Engineer: How does a nanobody grip a site where exposed hydrophobic side chains and a strand's backbone lie among positive charges? The target is a bacterial nitrogen fixation protein.

Target sequence: MKVAFATKSLDKIDDHFGHAKTMAIYEVDETGYKFIEYRHFEDIPDEEYDKIAYKVEGIKDCTIVYVIAIGATAAARIVKARIHPVKVNEPTPIEEMLEKLVDTLNTNPPPWLRKALTDSKEKI

Starting nanobody: QLQLVESGGGLVQAGGSLRLSCTASGSAFYMGWFRQGPGKEREFVAYIRVGDGDTYYADSVKGRFTISRDNAKNTLYLQMNSLKSEDTAVYYCAAEPPFSDLELVWGKGTRVTVSS

Folding the sequences together gives this model.
């Protein structure tokens, strides 16, 4: 399954969902994790388009998005798109969080996360 | 802190029905039911996604159990029909609070005994 990290530093979860210009994308399963790419988000004029929808579309293939901050409206939109937002309380190394996620997948993942992992493996 | 209180457990004959309730003190992204039978590990029963009402069931209960939620009362339900002796367990309400680090909050459980 794919997971996204809102990052300014490129190695920590340290950016706000709404302002993040870069998302680090990783592939994750029970065996480990692999860096995929950095996704970049251009500024879009507020008057013409829904900025939240633009960012959600750019990570719609992800199961989880890790952020340091997110507004309630963005969070509701993300959950409705079947993406789970996780908020960290302080800048956190991406690899540290990935190790915790792999451990969760091997021990007792929430049922929706187990289903998401199984569904991602059925994609060719 | 999110708190969950279950009710509605009891003794019922095989083929009977029970309705479990779980009242939550706060918001959650997901709510669900788990159960633990005698000498067994805790197992998944059903969950509901609070935002859109999407549901998912374990194969062992599909077609017999229905999960639902009353948003106004912040209460989760499990309608259990066509009960079998294998359904005998302590049933736990579980919820995932918003922005949690993928951890579940658990209720204390309610006992369901299905007799033949």
């Amino acid at each position: 399954m794919k997971v996204a990290f809102a990052t300014k530093s490129l190695d920590k979860i340290d950016d706000h969902f709404g302002h993040a210009k870069t998302m680090a994308i990783y592939e994750v399963d029970e065996t480990g994790y692999k860096f995929i790419e950095y996704r970049h988000f251009e500024d879009i004029p507020d008057e013409e388009y829904d900025k939240i929808a633009y960012k959600v579309e750019g990570i719609k293939d992800c199961t989880i998005v890790y952020v340091i901050a997110i507004g309630a409206t963005a969070a509701a939109r993300i959950v409705k798109a079947r993406i789970h937002p996780v908020k960290v309380n302080e800048p956190t190394p991406i690899e540290e969080m990935l190790e915790k996620l792999v451990d969760t997948l091997n021990t007792n993942p929430p049922p929706w996360l187990r289903k998401a992992l199984t569904d991602s493996k059925e994609k060719i | 802190q999110l708190q969950l209180v279950e009710s509605g457990g009891g003794l019922v004959q095989a083929g009977g029905s029970l309705r479990l309730s779980c009242t939550a003190s706060g918001s959650a992204f997901y709510m669900g039911w788990f159960r633990q039978g005698p000498g067994k590990e805790r197992e998944f029963v059903a969950y509901i996604r609070v935002g859109d009402g999407d549901t998912y069931y374990a194969d062992s209960v599909k077609g017999r159990f229905t999960i639902s939620r009353d948003n106004a009362k912040n209460t989760l339900y499990l309608q259990m029909n066509s009960l079998k002796s294998e359904d005998t367990a302590v049933y736990y309400c579980a919820a995932e609070p918003p922005f949690s680090d993928l951890e579940l909050v658990w209720g204390k459980g309610t006992r369901v005994t299905v007799s033949s």

Analyst: It has to suit all three chemistries. Every structure and outcome here is a prediction, with no measurement behind it. Numbering is sequential along each chain, not by an antibody scheme.

Engineer: Take F29Y/F99L. Binder F29 touches target V79, H84 and P85, and binder F99 touches target I70, A75, P85 and K87. Is a better binder predicted?

Analyst: Yes, and it becomes the running best. Y29 keeps the same partners. L99 loses target A75 but forms a backbone-to-backbone hydrogen bond with K87 on the target's strand. Binder D101 and L102 also reach target V86 and I64, respectively. The strand pairing may help, though neither substitution is isolated.

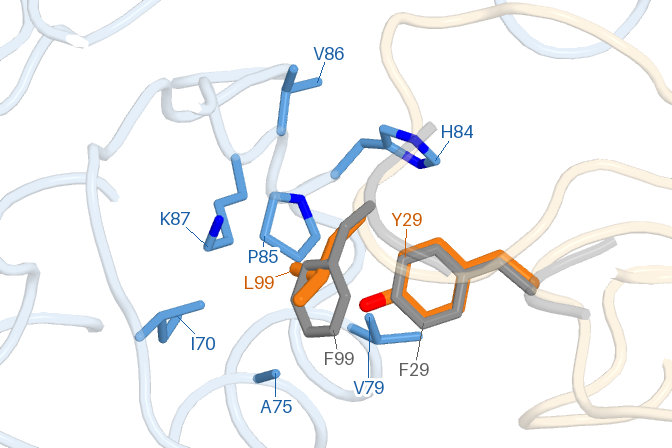
F29Y/F99L near target I70, V79, H84 and K87, with old side chains gray, new ones orange and target residues blue. Here and below, any dashes link polar atoms that lie close in one sampled model; the discussion ignores those that don't recur across predictions.

Engineer: Binder L99 now lies against target I70, P85 and K87. After L99V, does predicted binding go down?

Analyst: Yes, sharply. The variant has no reliable placement, so its contacts are unknown. Valine is shorter and branches beside the backbone, which may fit this spot poorly.

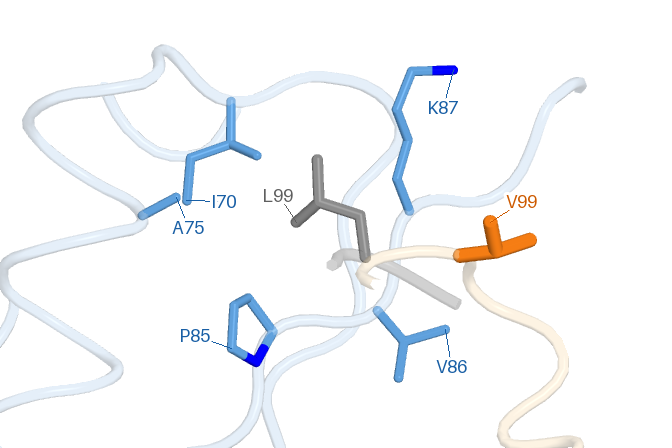
L99V laid onto the earlier design's pose, near target I70, P85 and K87.

Engineer: Does Y29V, replacing the ring against target V79, H84 and P85, improve or worsen modelled binding?

Analyst: Neither; it looks neutral, and Y29 stays. V29 only grazes target H84, while binder L102 trades target V86 for P110. The ring's contacts seem to contribute little.

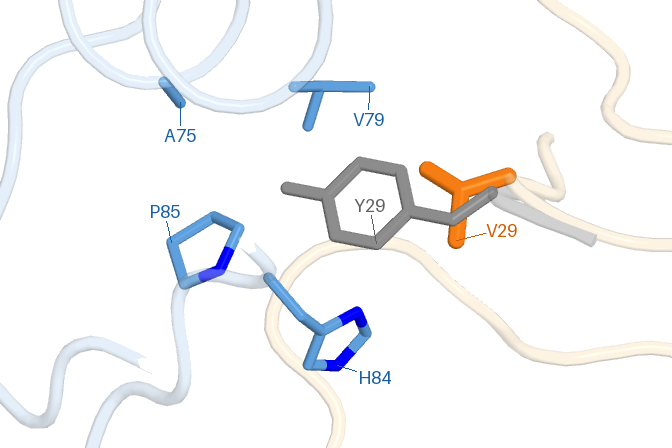
Y29V near target V79, H84 and P85.

Engineer: Consider Y47L/L99F/D101M. Binder Y47 touches target P111 and W112, and L99 pairs with target K87. Binder D101 meets target V86 and forms a salt bridge with target K100. Should I expect a better binder?

Analyst: No, a far worse one is predicted, with no dependable pose. The starting design accommodates F99, so suspicion leans toward the lost ring at 47 or the lost charge at 101, but the effects cannot be separated.

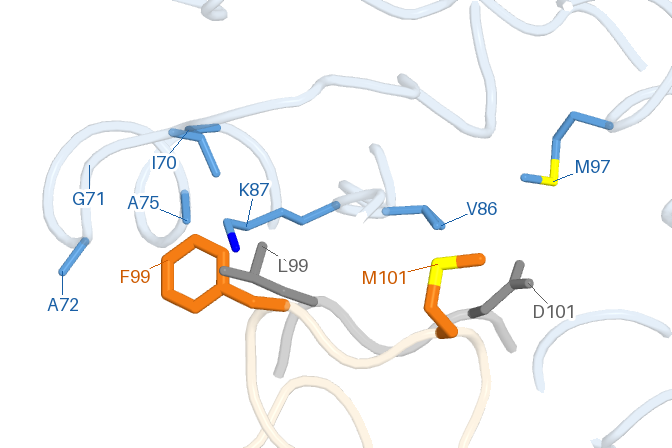
L99F and D101M near target I70, V86, K87 and M97.

Engineer: Binder Y29 touches target V79, H84 and P85. Binder R49 hydrogen-bonds to target V79's backbone and lies against the likewise positive target R82. After Y29F/R49H, does computed binding fall?

Analyst: Yes, it falls. H49 keeps the hydrogen bond but leaves target R82, F29 loses target H84, and binder D101 loses target V86. Lost packing may outweigh any relief of charge repulsion.

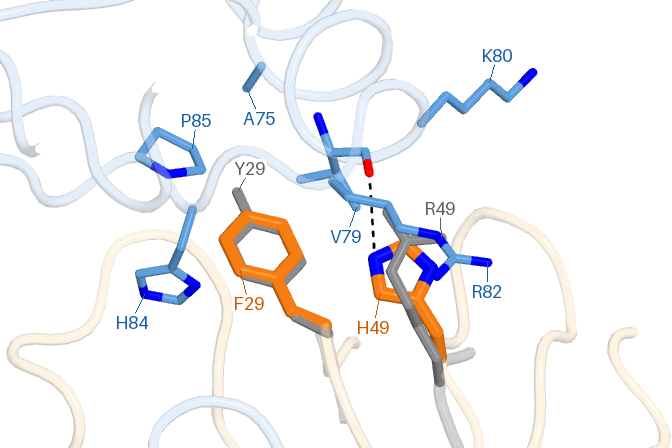
Y29F/R49H near target V79, R82, H84 and P85.

Engineer: Y29N/Y47M/L102F replaces the rings beside target P85 and P111, plus a leucine touching target I64, V86 and W112. Does predicted binding improve or worsen?

Analyst: It worsens. F102 spreads across target I64, H84, L101, P110, W112 and L113, but N29 retains only target V79, and M47 only target P111. Those losses may outweigh whatever the new ring adds.

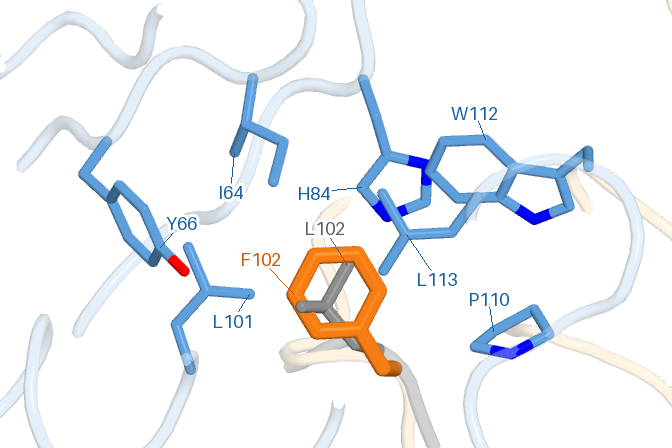
L102F among target I64, H84, P110, W112 and L113.

Engineer: Binder Y30 rests on target W112. Would Y30R give a better predicted binder?

Analyst: No, a worse one. R30 still touches W112 and adds a hydrogen bond to target H84, so the contacts alone do not explain it. An aromatic ring may suit the tryptophan better than a flexible, charged chain.

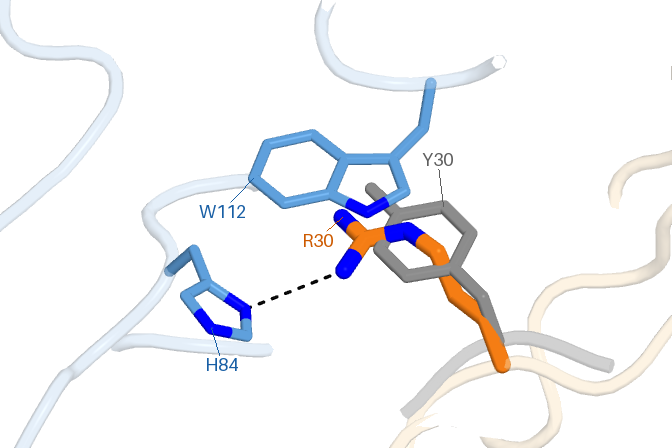
Y30R beside target H84 and W112.

Engineer: Binder D52 and D54 form salt bridges with target R82, and binder R49 touches target V79 and R82. After R49F/D52W/D54E, does modelled binding drop?

Analyst: Yes, it drops. E54 preserves its bridge, but W52 rests on target K80 instead, and F49 finds no lasting partner. Losing an acid beside R82 is one plausible cause.

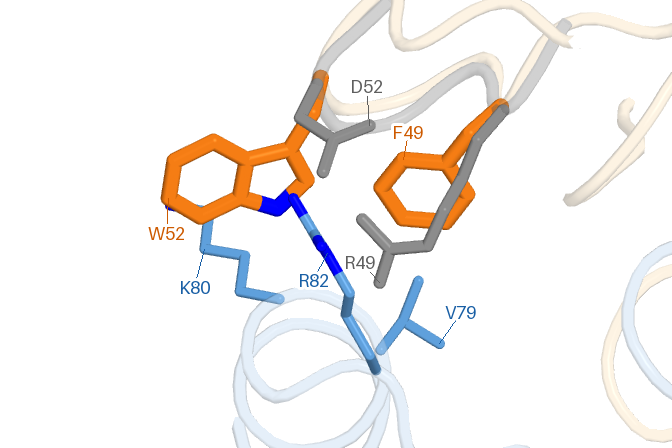
R49F and D52W near target V79, K80 and R82.

Engineer: Does D52S alone, removing that acid's bridge to target R82, help or hurt?

Analyst: It hurts predicted binding. S52 merely brushes target K80 and R82. Binder R49 also loses its hydrogen bond to target V79, and L102 leaves target I64. This single change suggests that the negative charge is useful.

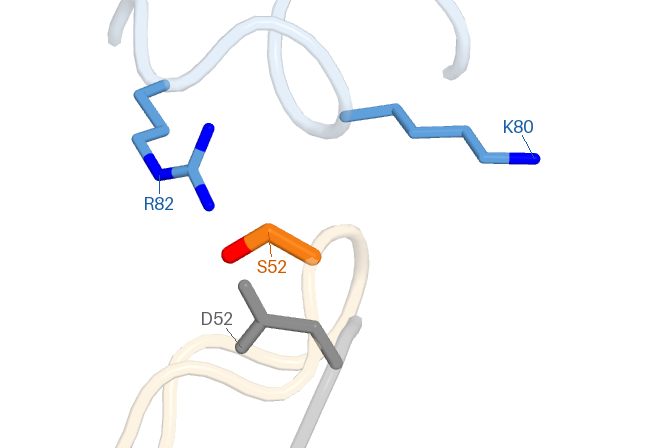
D52S beside target K80 and R82.

Engineer: Take E96S/L99Y/L102F. Binder E96 hydrogen-bonds to target H84 and W112, L99 touches target I70, P85 and K87, and L102 touches target I64, V86 and W112. Would I get a better binder?

Analyst: Yes, by prediction, and all three substitutions enter the running best. S96 keeps the bond to target W112, while binder S100 gains a backbone hydrogen bond to target H84. Y99 retains the strand pairing and adds target A75. F102 covers target I64, H84, P110 and L113. A smaller residue at 96 may leave room for fuller aromatic packing, but the credit belongs to the set.

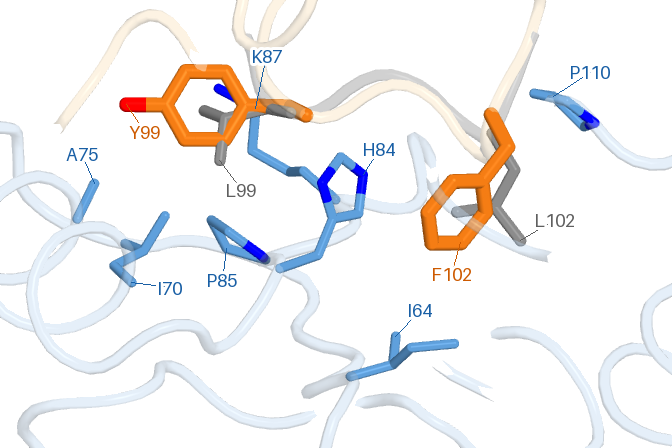
L99Y and L102F among target I64, I70, A75, H84 and K87.

Engineer: Y99V/S100Y replaces that ring on target I70 and A75, and the serine bonded to target H84. Does predicted binding go down?

Analyst: Yes, a long way. V99 still pairs with target K87 but loses A75, and Y100 only skims target V86, without the H84 bond. The salt bridges from binder D52 and D101 also vanish. Valine again looks unsuitable, although Y100 may share the blame.

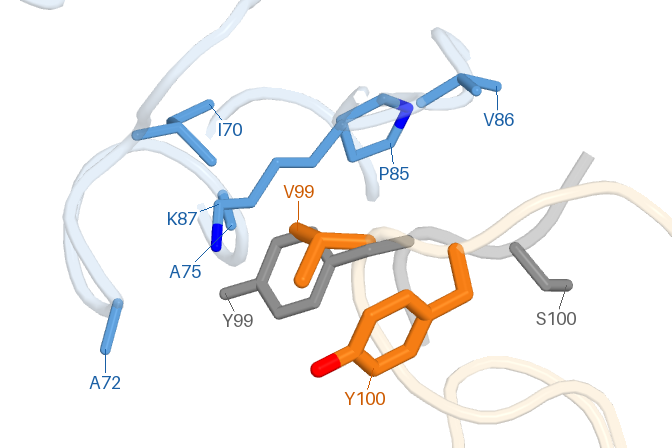
Y99V/S100Y near target I70, A75, V86 and K87.

Engineer: Does Y30I, exchanging the ring on target W112 for a branched hydrocarbon, improve or worsen computed binding?

Analyst: It worsens it greatly. I30 still touches W112, but binder S96 loses its hydrogen bond there. With arginine also faring worse, tyrosine's shape probably matters more than simple contact.

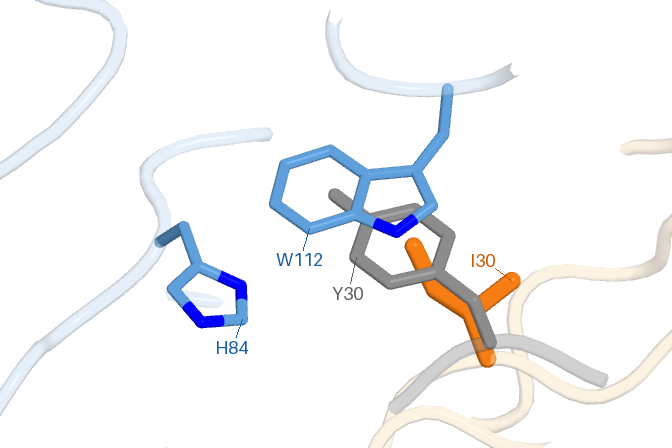
Y30I beside target H84 and W112.

Engineer: Binder Y47 covers target P111 and W112, and R49 leans on target R82. Would Y47I/R49W be expected to bind better?

Analyst: No, it is expected to bind far worse. I47 keeps both partners, and W49 reaches target R82, W112 and K115. However, binder S96 leaves target W112, and F102 loses target L113. The reshaped side chains may disturb the fit around the target's tryptophan.

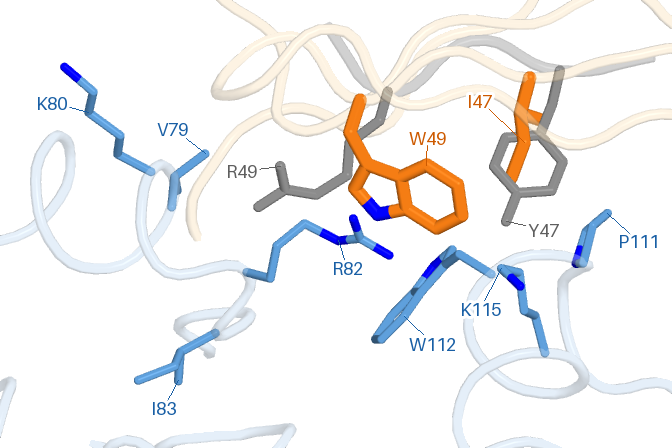
Y47I/R49W near target R82, P111, W112 and K115.

Engineer: Binder S100 bonds to target H84 through its backbone. After S100L, does modelled binding decline?

Analyst: Yes, it declines. L100 keeps that bond, so the contacts offer no explanation. One possibility is the cost of leaving a greasy side chain in water.

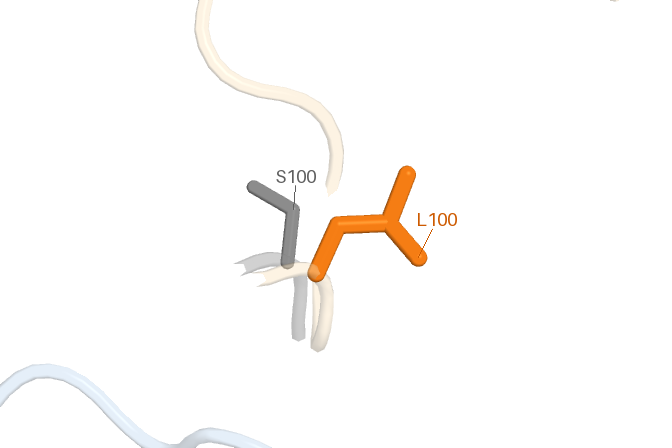
S100L, with no target residue close enough to be drawn.

Engineer: Binder G32 hardly reaches target W112, while binder L104 lies on target P110 and W112. Does G32N/L104I help or hurt?

Analyst: Neither; predicted binding is about level, so the running best stands. N32 meets target P111, and F102 adds target L101 and T104. Meanwhile, binder I104 loses target W112, and the hydrogen bonds from binder S96 and S100 disappear. Gains and losses may cancel.

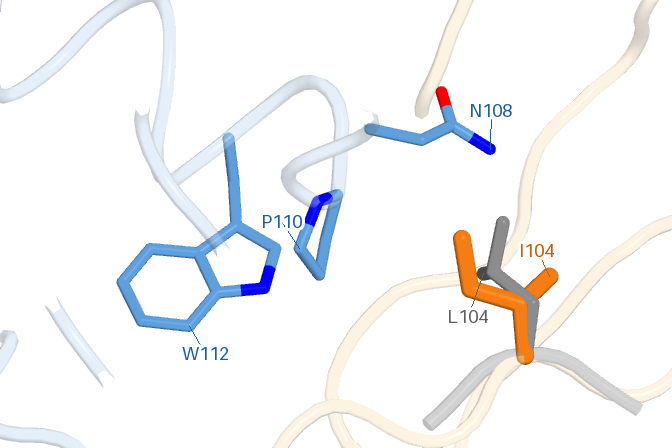
L104I near target N108, P110 and W112.

Engineer: Binder R49 sits against target R82, and Y99 spans target I70, A75 and P85 while pairing with K87. Would R49H/Y99P give a better predicted binder?

Analyst: No, a much worse one. H49 gains a bond to target V79's backbone, but P99 touches only target V86 and K87. The strand pairing and binder S100's bond to target H84 are gone. Proline lacks an amide hydrogen and constrains the loop, making it the likelier culprit, though it is not isolated.

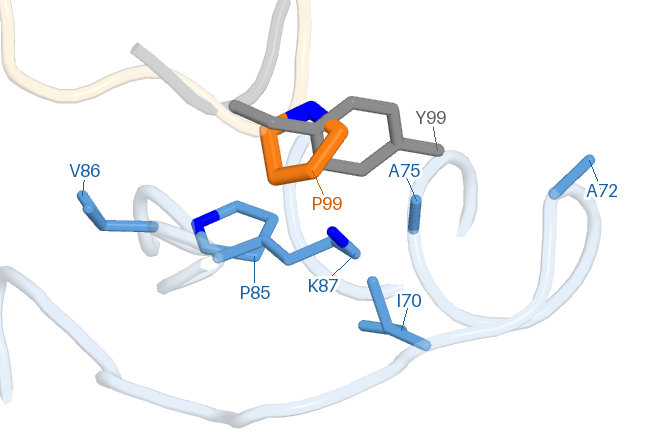
Y99P near target I70, A75, V86 and K87.

Engineer: After S100V, at the serine whose backbone bonds to target H84, does computed binding go down?

Analyst: Yes, it goes down. V100 loses the bond and only brushes target H84 and V86, while binder L104 slips off target W112. As with leucine and tyrosine, a larger, more hydrophobic residue seems ill suited here.

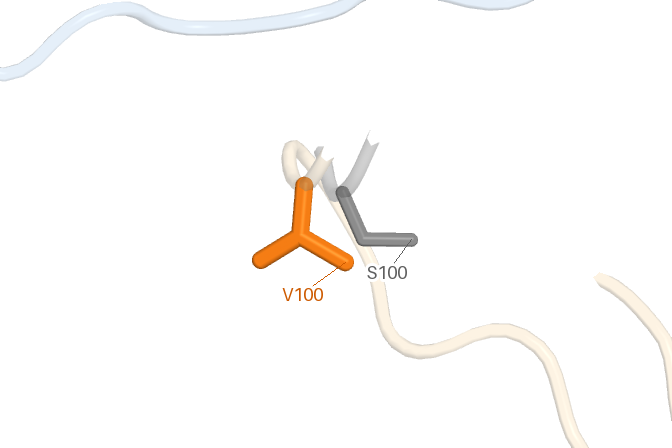
S100V, with no target residue near enough to appear.

Engineer: Binder S96 touches target W112 and hydrogen-bonds to it. Does S96T improve or worsen predicted binding?

Analyst: It improves it, and T96 is carried forward. The contacts are unchanged, so they do not explain the gain. Threonine's extra methyl group may fill a little space or steady the hydroxyl.

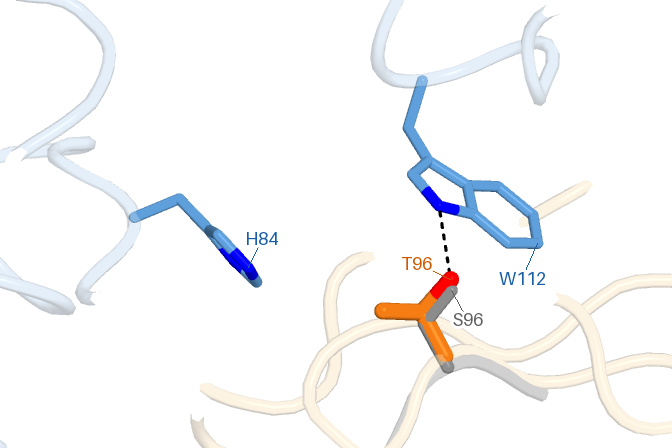
S96T beside target H84 and W112.

Engineer: Which design ranks highest overall?

Analyst: The one carrying F29Y/E96T/F99Y/L102F relative to the start. It is predicted to bind far better, and its interface is modelled with confidence.

Final sequence: QLQLVESGGGLVQAGGSLRLSCTASGSAYYMGWFRQGPGKEREFVAYIRVGDGDTYYADSVKGRFTISRDNAKNTLYLQMNSLKSEDTAVYYCAATPPYSDFELVWGKGTRVTVSS

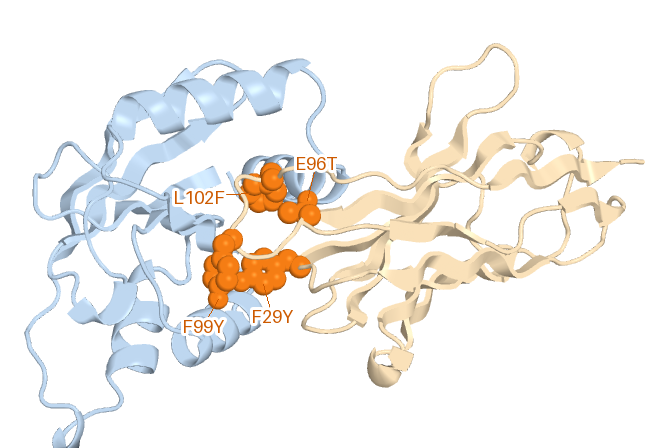
The whole final complex, with the target pale blue, the binder pale orange and side chains that differ from the start as orange spheres.

Engineer: What does this target want from a binder?

Analyst: The predictions favor a binder loop that pairs with the target's strand and covers the hydrophobic surface around it. In the best combination, binder Y99 bonds to target K87's backbone while reaching I70 and A75, and binder F102 lies among target I64, H84, P110 and L113. Between them, binder position 100 does best as a small, polar serine.

Around target P111 and W112, they favor tyrosine at binder 30 and a compact hydroxyl, preferably threonine, at 96. Binder Y47 probably belongs there too, though it is never changed alone. Acids suit the positive charges: binder D52 and D54 face target R82, and binder D101 faces target K100, with the clearest evidence for D52. Binder position 29 appears more forgiving.

They disfavor valine or proline at binder 99, larger hydrophobic residues at 100, and giving up the ring at 30 or the acid at 52. Every combination replacing binder R49 also ranks lower, despite its positive neighbor, so removing an apparent repulsion is no guarantee of better predicted binding.